# Substitutions in a nanobody against a response regulator receiver domain

The nanobody covers a surface of helix, strand and loop on its target, a response regulator receiver domain protein from Burkholderiales. This patch combines leucines and phenylalanines with several charged residues. All structures and binding outcomes here are computed predictions, and none is an experimental measurement.

Target sequence: MDHTTTSDIAKSGATPLRIFLVEDSAAVRNLMIDTLSEIPGVVFAGFAEGEGDALKKIDAEPFDVLILDIELKEGNGMSLLRTLAEAHKPLNSLKIIFSNNVSNAFRNAGAKYGVRFFFDKSSEFTQLRDLLAALGTGLPDH

Starting binder sequence: DVQLVESGGGLVQPGGSLRLSCAASESIFRYSSMAWYRQGPGEQRELVAVIMTSGNKLYADSVKGRFTISRDNAKNMVYLLMSNLRPEDTAVYYCNRGLRGPWGQGTQVTVSS

Structure prediction before any mutation:
């Protein structure tokens, strides 16, 4: 039984959930950053516009969640995942694909590289947001 | 501080079912989203399922259609009903409120003939 006082409930500096986003559309990227940053306990550690850009930036700061678009003008998200695996850089992050087309073939390929969640951009942004809200740090979780 | 105690693991044959339980030590539980995680031999801990305070549920692709997360706020309990179990579901299962610890001891699930 936890007999926590009010001061204990307001626990010190819970570390926010840190997100790295790979998305080449500035409009989509900015909307995602603006909307998802409103979630308590969620911050963005960085973003990249393509596969090469991501490879340069992904080690700059620690992050908990990788959100990845398969469809990139430079490279693609699946190729990025393969490249990271081949470079022997295991990511401890939760890997999420957020893309306009998520076929079974893409799901199977992404799962091979440790992707656990796949969300369709056209219909499943709310599910992505809800997942991040549930994973964010802080109490109470509303 | 909230203590979370996992139970209900065991040895089960492929195709079988188990229900895991997660008991929380205080009522603050009802104001938190809750999640189940698992860690298989030599693997990193992975998120399996989430249940929000609203009752909405999300599942990792690997368990969709086989696992069901639920909660009983009056009893401060979270459950994971696992059906059609496969050897790759073998892991220590943990419940928690986020991606980070502290972690309990977990409950071992072993799927083997």
């Amino acid at each position: 039984m936890d007999h926590t006082t009010t001061s204990d409930i307001a626990k010190s500096g819970a570390t926010p959930l840190r997100i790295f986003l790979v998305e080449d559309s500035a409009a989509v990227r900015n909307l995602m950053i603006d909307t998802l940053s409103e979630i308590p306990g969620v911050v963005f550690a960085g973003f990249a516009e393509g596969e090469g850009d991501a490879l340069k930036k992904i080690d700059a700061e620690p992050f908990d969640v990788l959100i990845l678009d398969i469809e990139l003008k430079e490279g693609n998200g699946m190729s990025l995942l393969r490249t990271l695996a081949e470079a022997h850089k295991p990511l401890n992050s939760l890997k999420i694909i957020f893309s306009n087309n998520v076929s079974n073939a893409f799901r199977n390929a992404g799962a091979k590289y440790g992707v656990r969640f796949f969300f369709d951009k056209s219909s499943e942004f709310t599910q992505l947001r809800d997942l991040l809200a549930a994973l964010g740090t802080g109490l109470p979780d509303h | 501080d909230v203590q979370l105690v996992e139970s209900g693991g065991g040895l089960v044959q492929p195709g079988g079912s188990l229900r895991l339980s997660c008991a929380a030590s205080e009522s603050i539980f009802r104001y938190s989203s809750m999640a189940w995680y698992r860690q298989g031999p030599g693997e990193q801990r992975e998120l399996v399922a989430v249940i929000m305070t609203s009752g909405n549920k999300l599942y990792a692709d690997s368990v969709k259609g086989r696992f069901t997360i639920s909660r009983d706020n009056a009893k401060n309990m979270v459950y994971l009903l696992m059906s059609n179990l496969r050897p790759e579901d073998t892991a220590v299962y943990y419940c928690n409120r986020g991606l980070r610890g502290p972690w309990g001891q977990g409950t071992q699930v072993t799927v083997s003939s």

Numbering is sequential along each chain and follows no antibody scheme. In the starting model, the binder's framework Leu47 and Ala60 rest against target Phe117, while its Glu46 and Asp61 form salt bridges with target Arg116 and Arg107, respectively. All three complementarity-determining regions (CDRs) also touch the target. Each mutant is made from, and compared with, the running best, initially this design.

## 1. Met52 to Leu, Leu58 to Ile, Leu99 to Arg

If the binder undergoes these substitutions, its complex is predicted to form more readily. In CDR2, Leu52 keeps the contact with target Asp130, while Ile58 retains target Leu131 and trades Gln127 for Phe117, Phe119 and Asp130. In CDR3, Arg99 preserves leucine's packing against target Leu17 and Leu135 and adds hydrogen bonds to the backbone of Thr15 and Leu135. The pose shifts, and binder Arg100 loses its salt bridge with target Asp64. This comparison cannot apportion credit, and all three substitutions carry forward.

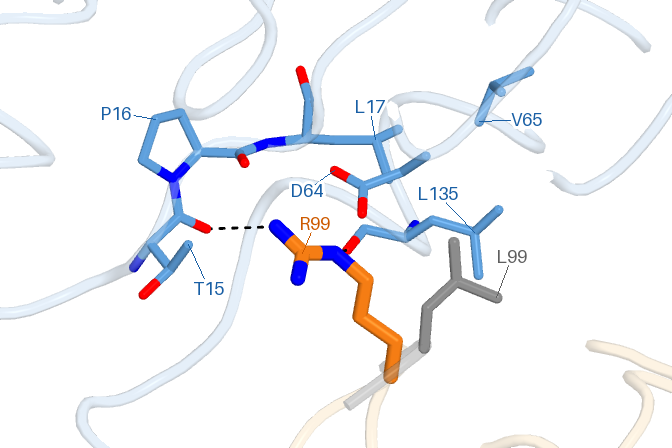
Leu99 to Arg is shown with the old side chain gray, the new one orange, and target residues including Thr15, Leu17 and Leu135 blue. Dashes in these pictures mark polar contacts in a single prediction; the description keeps to bonds found in a majority of the models.

## 2. Arg97 to Lys, Arg99 to Gly

Modelled against the target, this mutant shows a large loss in affinity and has no reliable placement. In the running best, CDR3 Arg97 lies against target Leu139. Lysine keeps its charge with less reach, whereas Gly99 removes an entire side chain from beside target Leu17 and Leu135. Either could contribute.

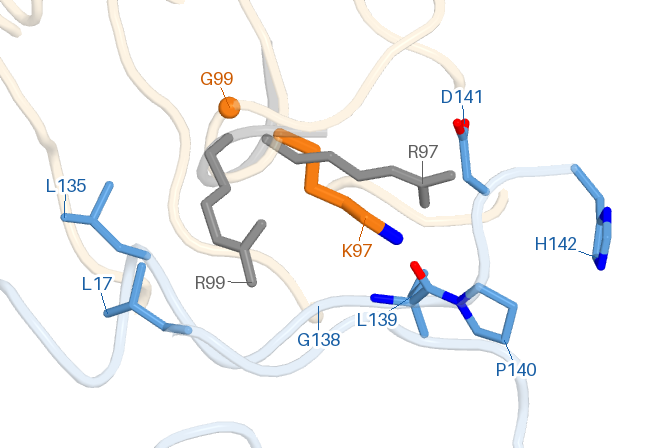
Arg97 to Lys and Arg99 to Gly are overlaid on the earlier pose near target Leu17, Leu135 and Leu139.

## 3. Ser32 to Ile, Asn56 to Lys, Arg97 to His

The expectation is that these substitutions weaken binding. Beforehand, CDR1 Ser32 grazes target Leu139, CDR2 Asn56 grazes target Asp130, and binder Arg97 meets Leu139 more fully. The shorter histidine may lose that packing, but the mutant's orientation is too uncertain to tell.

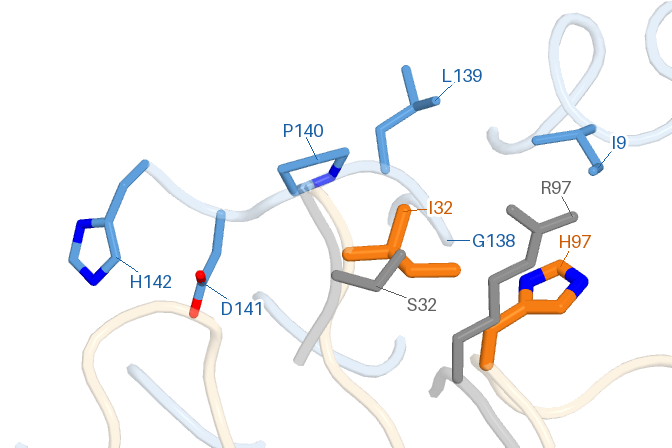
Arg97 to His and Ser32 to Ile appear beside target Gly138, Leu139 and Pro140.

## 4. Val50 to Leu, Asn56 to Asp, Arg99 to Thr

With the binder so modified, predicted affinity falls sharply, and no dependable pose emerges. Leucine enlarges a CDR2 side chain that lightly touches target Leu131 and Ala134, aspartate could repel target Asp130, and threonine is probably too short for arginine's hydrogen bonds. These possibilities cannot be separated.

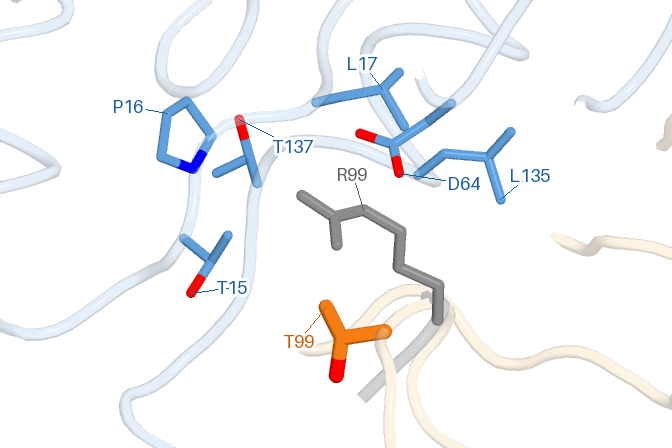
Arg99 to Thr is overlaid on the earlier pose near target Thr15, Leu17 and Leu135.

## 5. Ile58 to Tyr, Tyr59 to Trp

This CDR2 mutant is predicted to lose much of its affinity, and its contacts are unresolved. Binder Ile58 sits among target Phe117, Phe119, Asp130 and Leu131, while binder Tyr59 only brushes Phe117. Larger aromatic side chains may crowd this mostly hydrophobic patch.

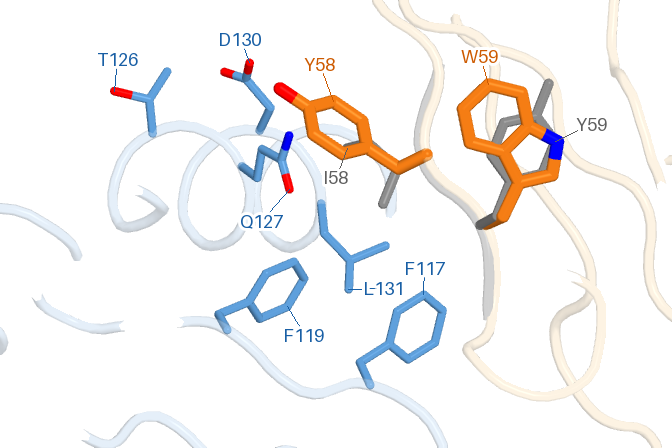
Ile58 to Tyr and Tyr59 to Trp are overlaid on the earlier pose near target Phe117, Phe119 and Leu131.

## 6. Tyr31 to Trp, Gly98 to Tyr, Arg99 to Gly

If the binder takes these substitutions, the complex is expected to form far less readily. CDR1 Tyr31 originally skims target Leu139, and CDR3 Gly98 skims target Ala134 and Leu135. A ring at binder position 98 might collide with that helix, compounding the removal of Arg99, although no trustworthy pose is available to check this.

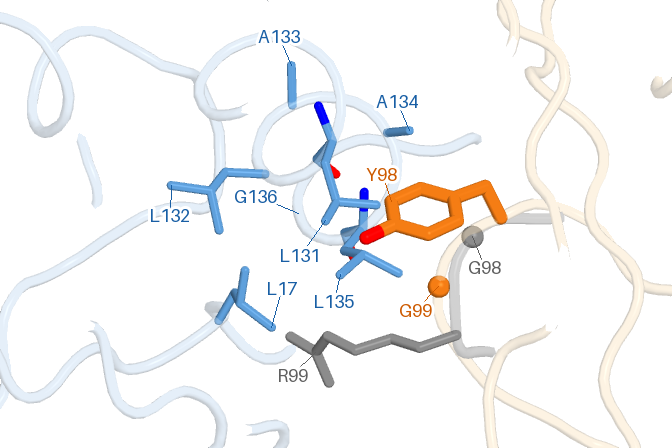
Gly98 to Tyr and Arg99 to Gly are overlaid on the earlier pose near target Leu17, Ala134 and Leu135.

## 7. Thr53 to Lys

This mutant shows a computed gain in affinity. Neither threonine nor lysine at this CDR2 position makes a consistent contact with the target, so the contacts do not explain the result. Lys53 joins the running best.

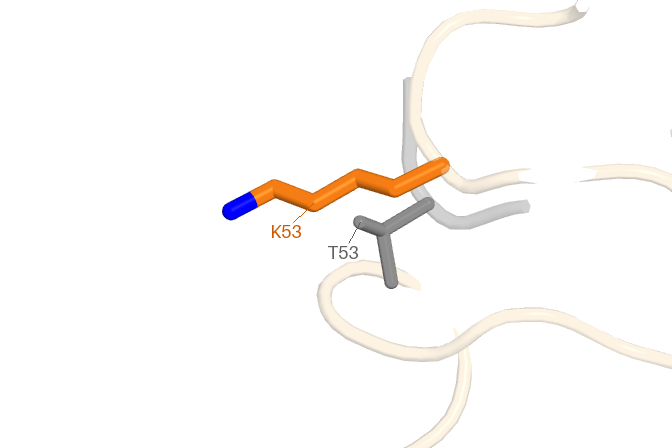
Thr53 to Lys is shown with no target residue close enough to draw.

## 8. Val50 to Thr

The prediction is that Val50 to Thr greatly weakens binding, leaving no well-defined pose. Valine makes only glancing contact with target Leu131 and Ala134, and threonine has nearly the same shape, with a hydroxyl replacing a methyl. The position therefore seems sensitive to polarity, whether at the interface or within the nanobody's own packing.

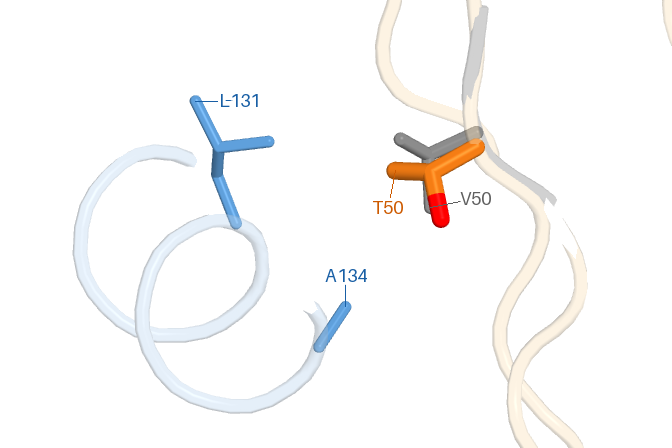
Val50 to Thr appears beside target Leu131 and Ala134.

## 9. Ser32 to Tyr, Gly101 to Pro

Through this pair of substitutions, the binder's predicted affinity rises. Ser32 has no persistent partner in the running best, whereas Tyr32 lies against target Leu139 and Pro140, nonpolar loop residues that suit an aromatic ring. CDR3 position 101 makes no stable contact before or after, though proline may stiffen the loop. Either could help, and both carry forward.

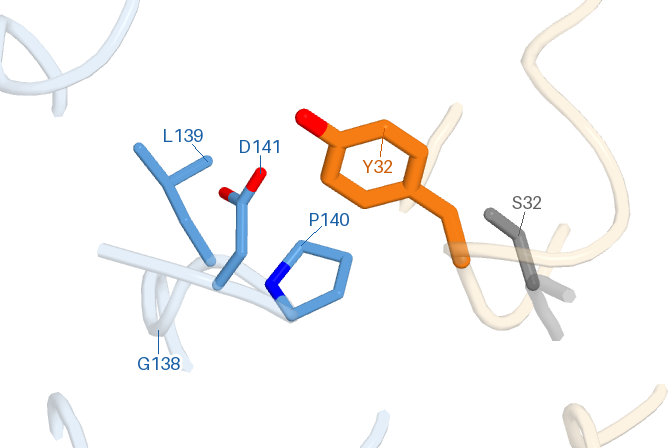
Ser32 to Tyr appears beside target Gly138, Leu139, Pro140 and Asp141.

## 10. Ser33 to Trp, Asn56 to Arg, Ile58 to Phe

This mutant loses affinity heavily in the prediction and cannot be placed with confidence. All three substitutions add bulk facing one target helix: binder Ser33 meets its Ala134, binder Asn56 grazes its Asp130, and binder Ile58 covers its Gln127, Asp130 and Leu131. Overcrowding is a plausible cause.

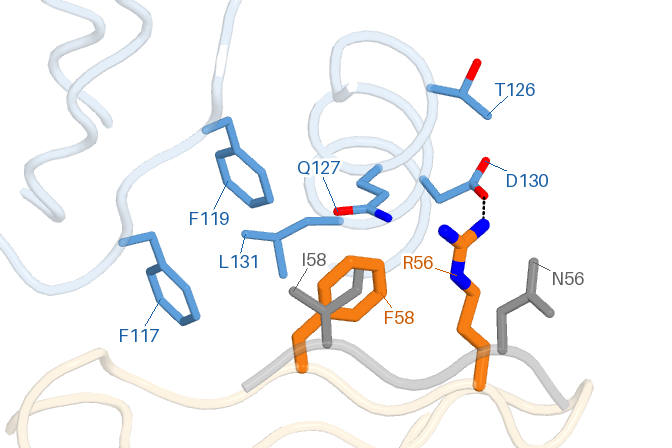
Ile58 to Phe and Asn56 to Arg appear near target Phe117, Gln127, Asp130 and Leu131.

## 11. Tyr59 to Ser, Arg99 to Met

With these substitutions, the complex is predicted to form much less readily, and its geometry is uncertain. In the running best, Arg99 hydrogen-bonds to the backbone of target Thr15, Pro16 and Leu135. Methionine offers length but no side-chain donors. Losing the binder's Tyr59 ring near target Phe117 may also matter.

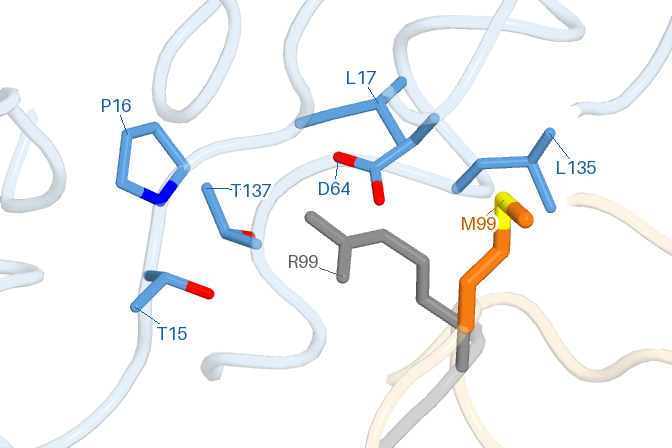
Arg99 to Met appears near target Thr15, Pro16, Leu17 and Leu135.

## 12. Arg99 to Leu

Modelled against the target, this reversion gives a large loss in affinity. Leu99 rests against target Leu135 but lacks arginine's backbone hydrogen bonds and its contact with target Leu17. The pose shifts, so that binder Leu52 reaches target Ala134 and binder Arg100 bonds to the backbone of target Thr15 and Pro16, without making up the loss. This mutant isolates Arg99 and suggests that its guanidinium group matters, as a good donor to exposed backbone carbonyls.

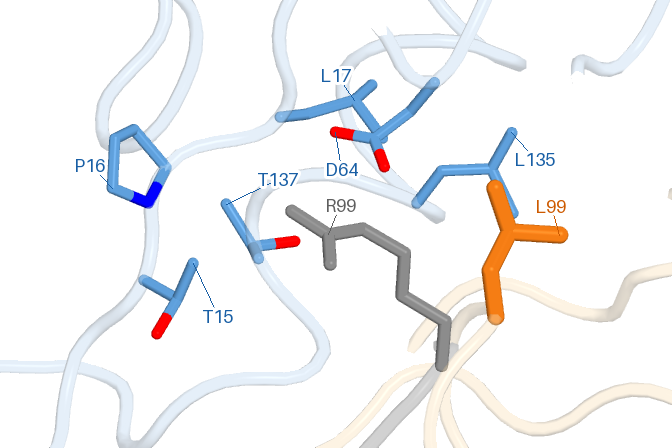
Arg99 to Leu appears near target Thr15, Pro16, Leu17 and Leu135.

## 13. Ile58 to Leu

Ile58 to Leu is expected to weaken binding. Leucine retains target Gln127 and Leu131 but gives up Phe117, Phe119 and Asp130. Because the two side chains are isomers, shape is the likely cause: isoleucine, branching nearer the backbone, appears to span the target's strand and helix, while leucine engages only the helix.

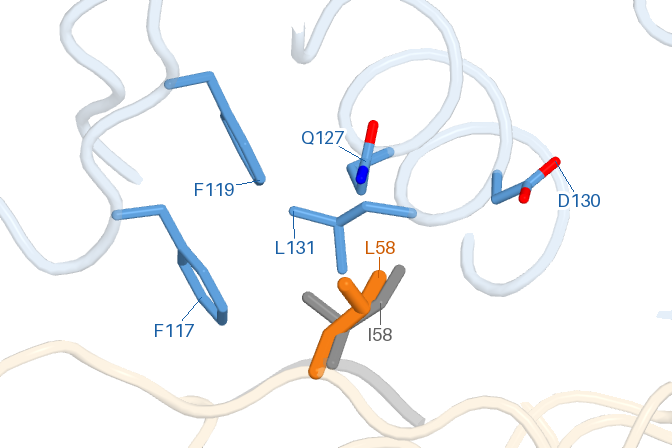
Ile58 to Leu appears among target Phe117, Phe119, Gln127, Asp130 and Leu131.

## 14. Tyr31 to Met, Arg100 to Leu

With the binder modified in this way, predicted affinity holds roughly steady. Met31 keeps tyrosine's contact with target Pro140 and adds a main-chain hydrogen bond with Asp141. Leu100 settles against target Gly138, replacing arginine's marginal contacts with target Ser12, Thr137 and Leu139. Both positions seem tolerant, unless opposing effects cancel, and neither substitution is kept.

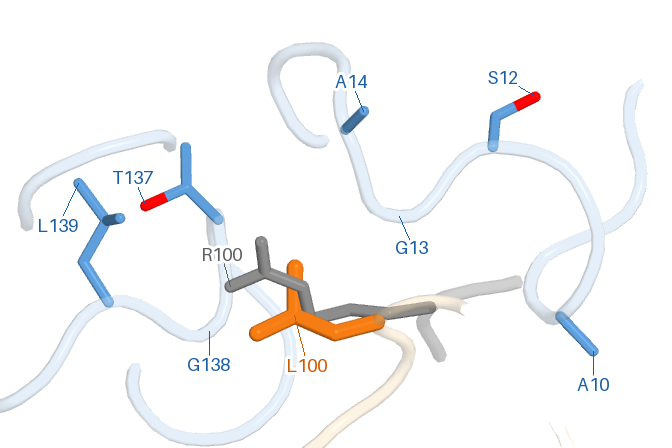
Arg100 to Leu appears near target Ser12, Thr137, Gly138 and Leu139.

## 15. Tyr59 to Asn, Arg99 to Lys, Arg100 to Ser

This mutant suffers a large predicted loss of affinity and has no convincing pose. Lys99 preserves the positive charge, but its single amine may not bridge target Thr15, Pro16 and Leu135 as arginine does. Binder Tyr59 and Arg100 make only light contacts beforehand, yet their replacement could share the blame.

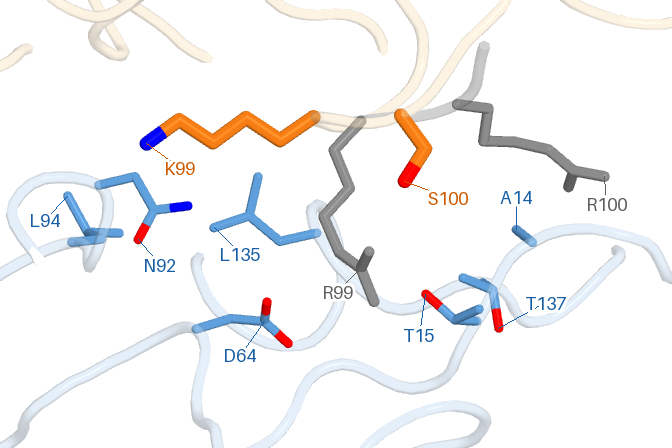
Arg99 to Lys and Arg100 to Ser are overlaid on the earlier pose near target Thr15, Asp64 and Leu135.

## 16. Tyr59 to Leu, Arg99 to Val, Arg100 to Gln

If the binder undergoes these substitutions, its complex is predicted to form far less readily, with no reliable arrangement. Valine lacks both the reach and the donors that Arg99 offers the target backbone. The accompanying substitutions, near target Phe117 and Thr137, again prevent assigning a single cause.

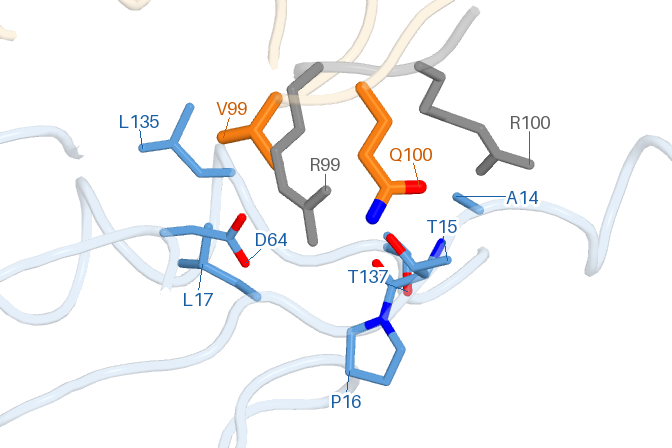
Arg99 to Val and Arg100 to Gln are overlaid on the earlier pose near target Thr15, Pro16 and Leu135.

## The resulting design and the target's preferences

The best design overall is mutant 9, which carries Ser32 to Tyr, Met52 to Leu, Thr53 to Lys, Leu58 to Ile, Leu99 to Arg and Gly101 to Pro. It is predicted to bind far better than the starting design, with moderate confidence in the modelled interface.

Final binder sequence: DVQLVESGGGLVQPGGSLRLSCAASESIFRYYSMAWYRQGPGEQRELVAVILKSGNKIYADSVKGRFTISRDNAKNMVYLLMSNLRPEDTAVYYCNRGRRPPWGQGTQVTVSS

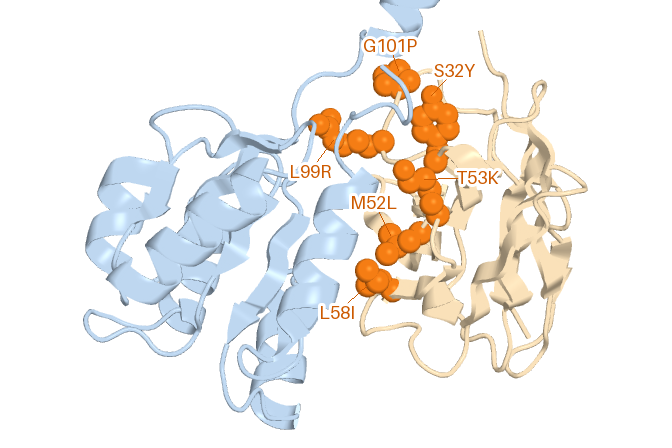
The whole final complex shows the target in pale blue, the binder in pale orange, and side chains that differ from the start as orange spheres.

The predictions most clearly favor three binder residues: arginine at 99, donating hydrogen bonds to the backbone of target Thr15, Pro16 and Leu135; isoleucine at 58, fitting among target Phe117, Phe119 and Leu131; and small, nonpolar valine at 50. Binder Lys53 is also favored, for reasons the contacts leave open. Its Tyr32, against target Leu139 and Pro140, is supported only in combination, as are Leu52 and Pro101. The framework's hydrophobic Leu47 and Ala60 and acidic Glu46 and Asp61 complete the main contacts but remain untested.

The predictions disfavor polarity at binder position 50, leucine at 58 and removal of arginine at 99. On weaker evidence, from combined substitutions, they also disfavor bulky aromatics at binder positions 33, 58 and 98, where compact side chains appear to suit the target helix.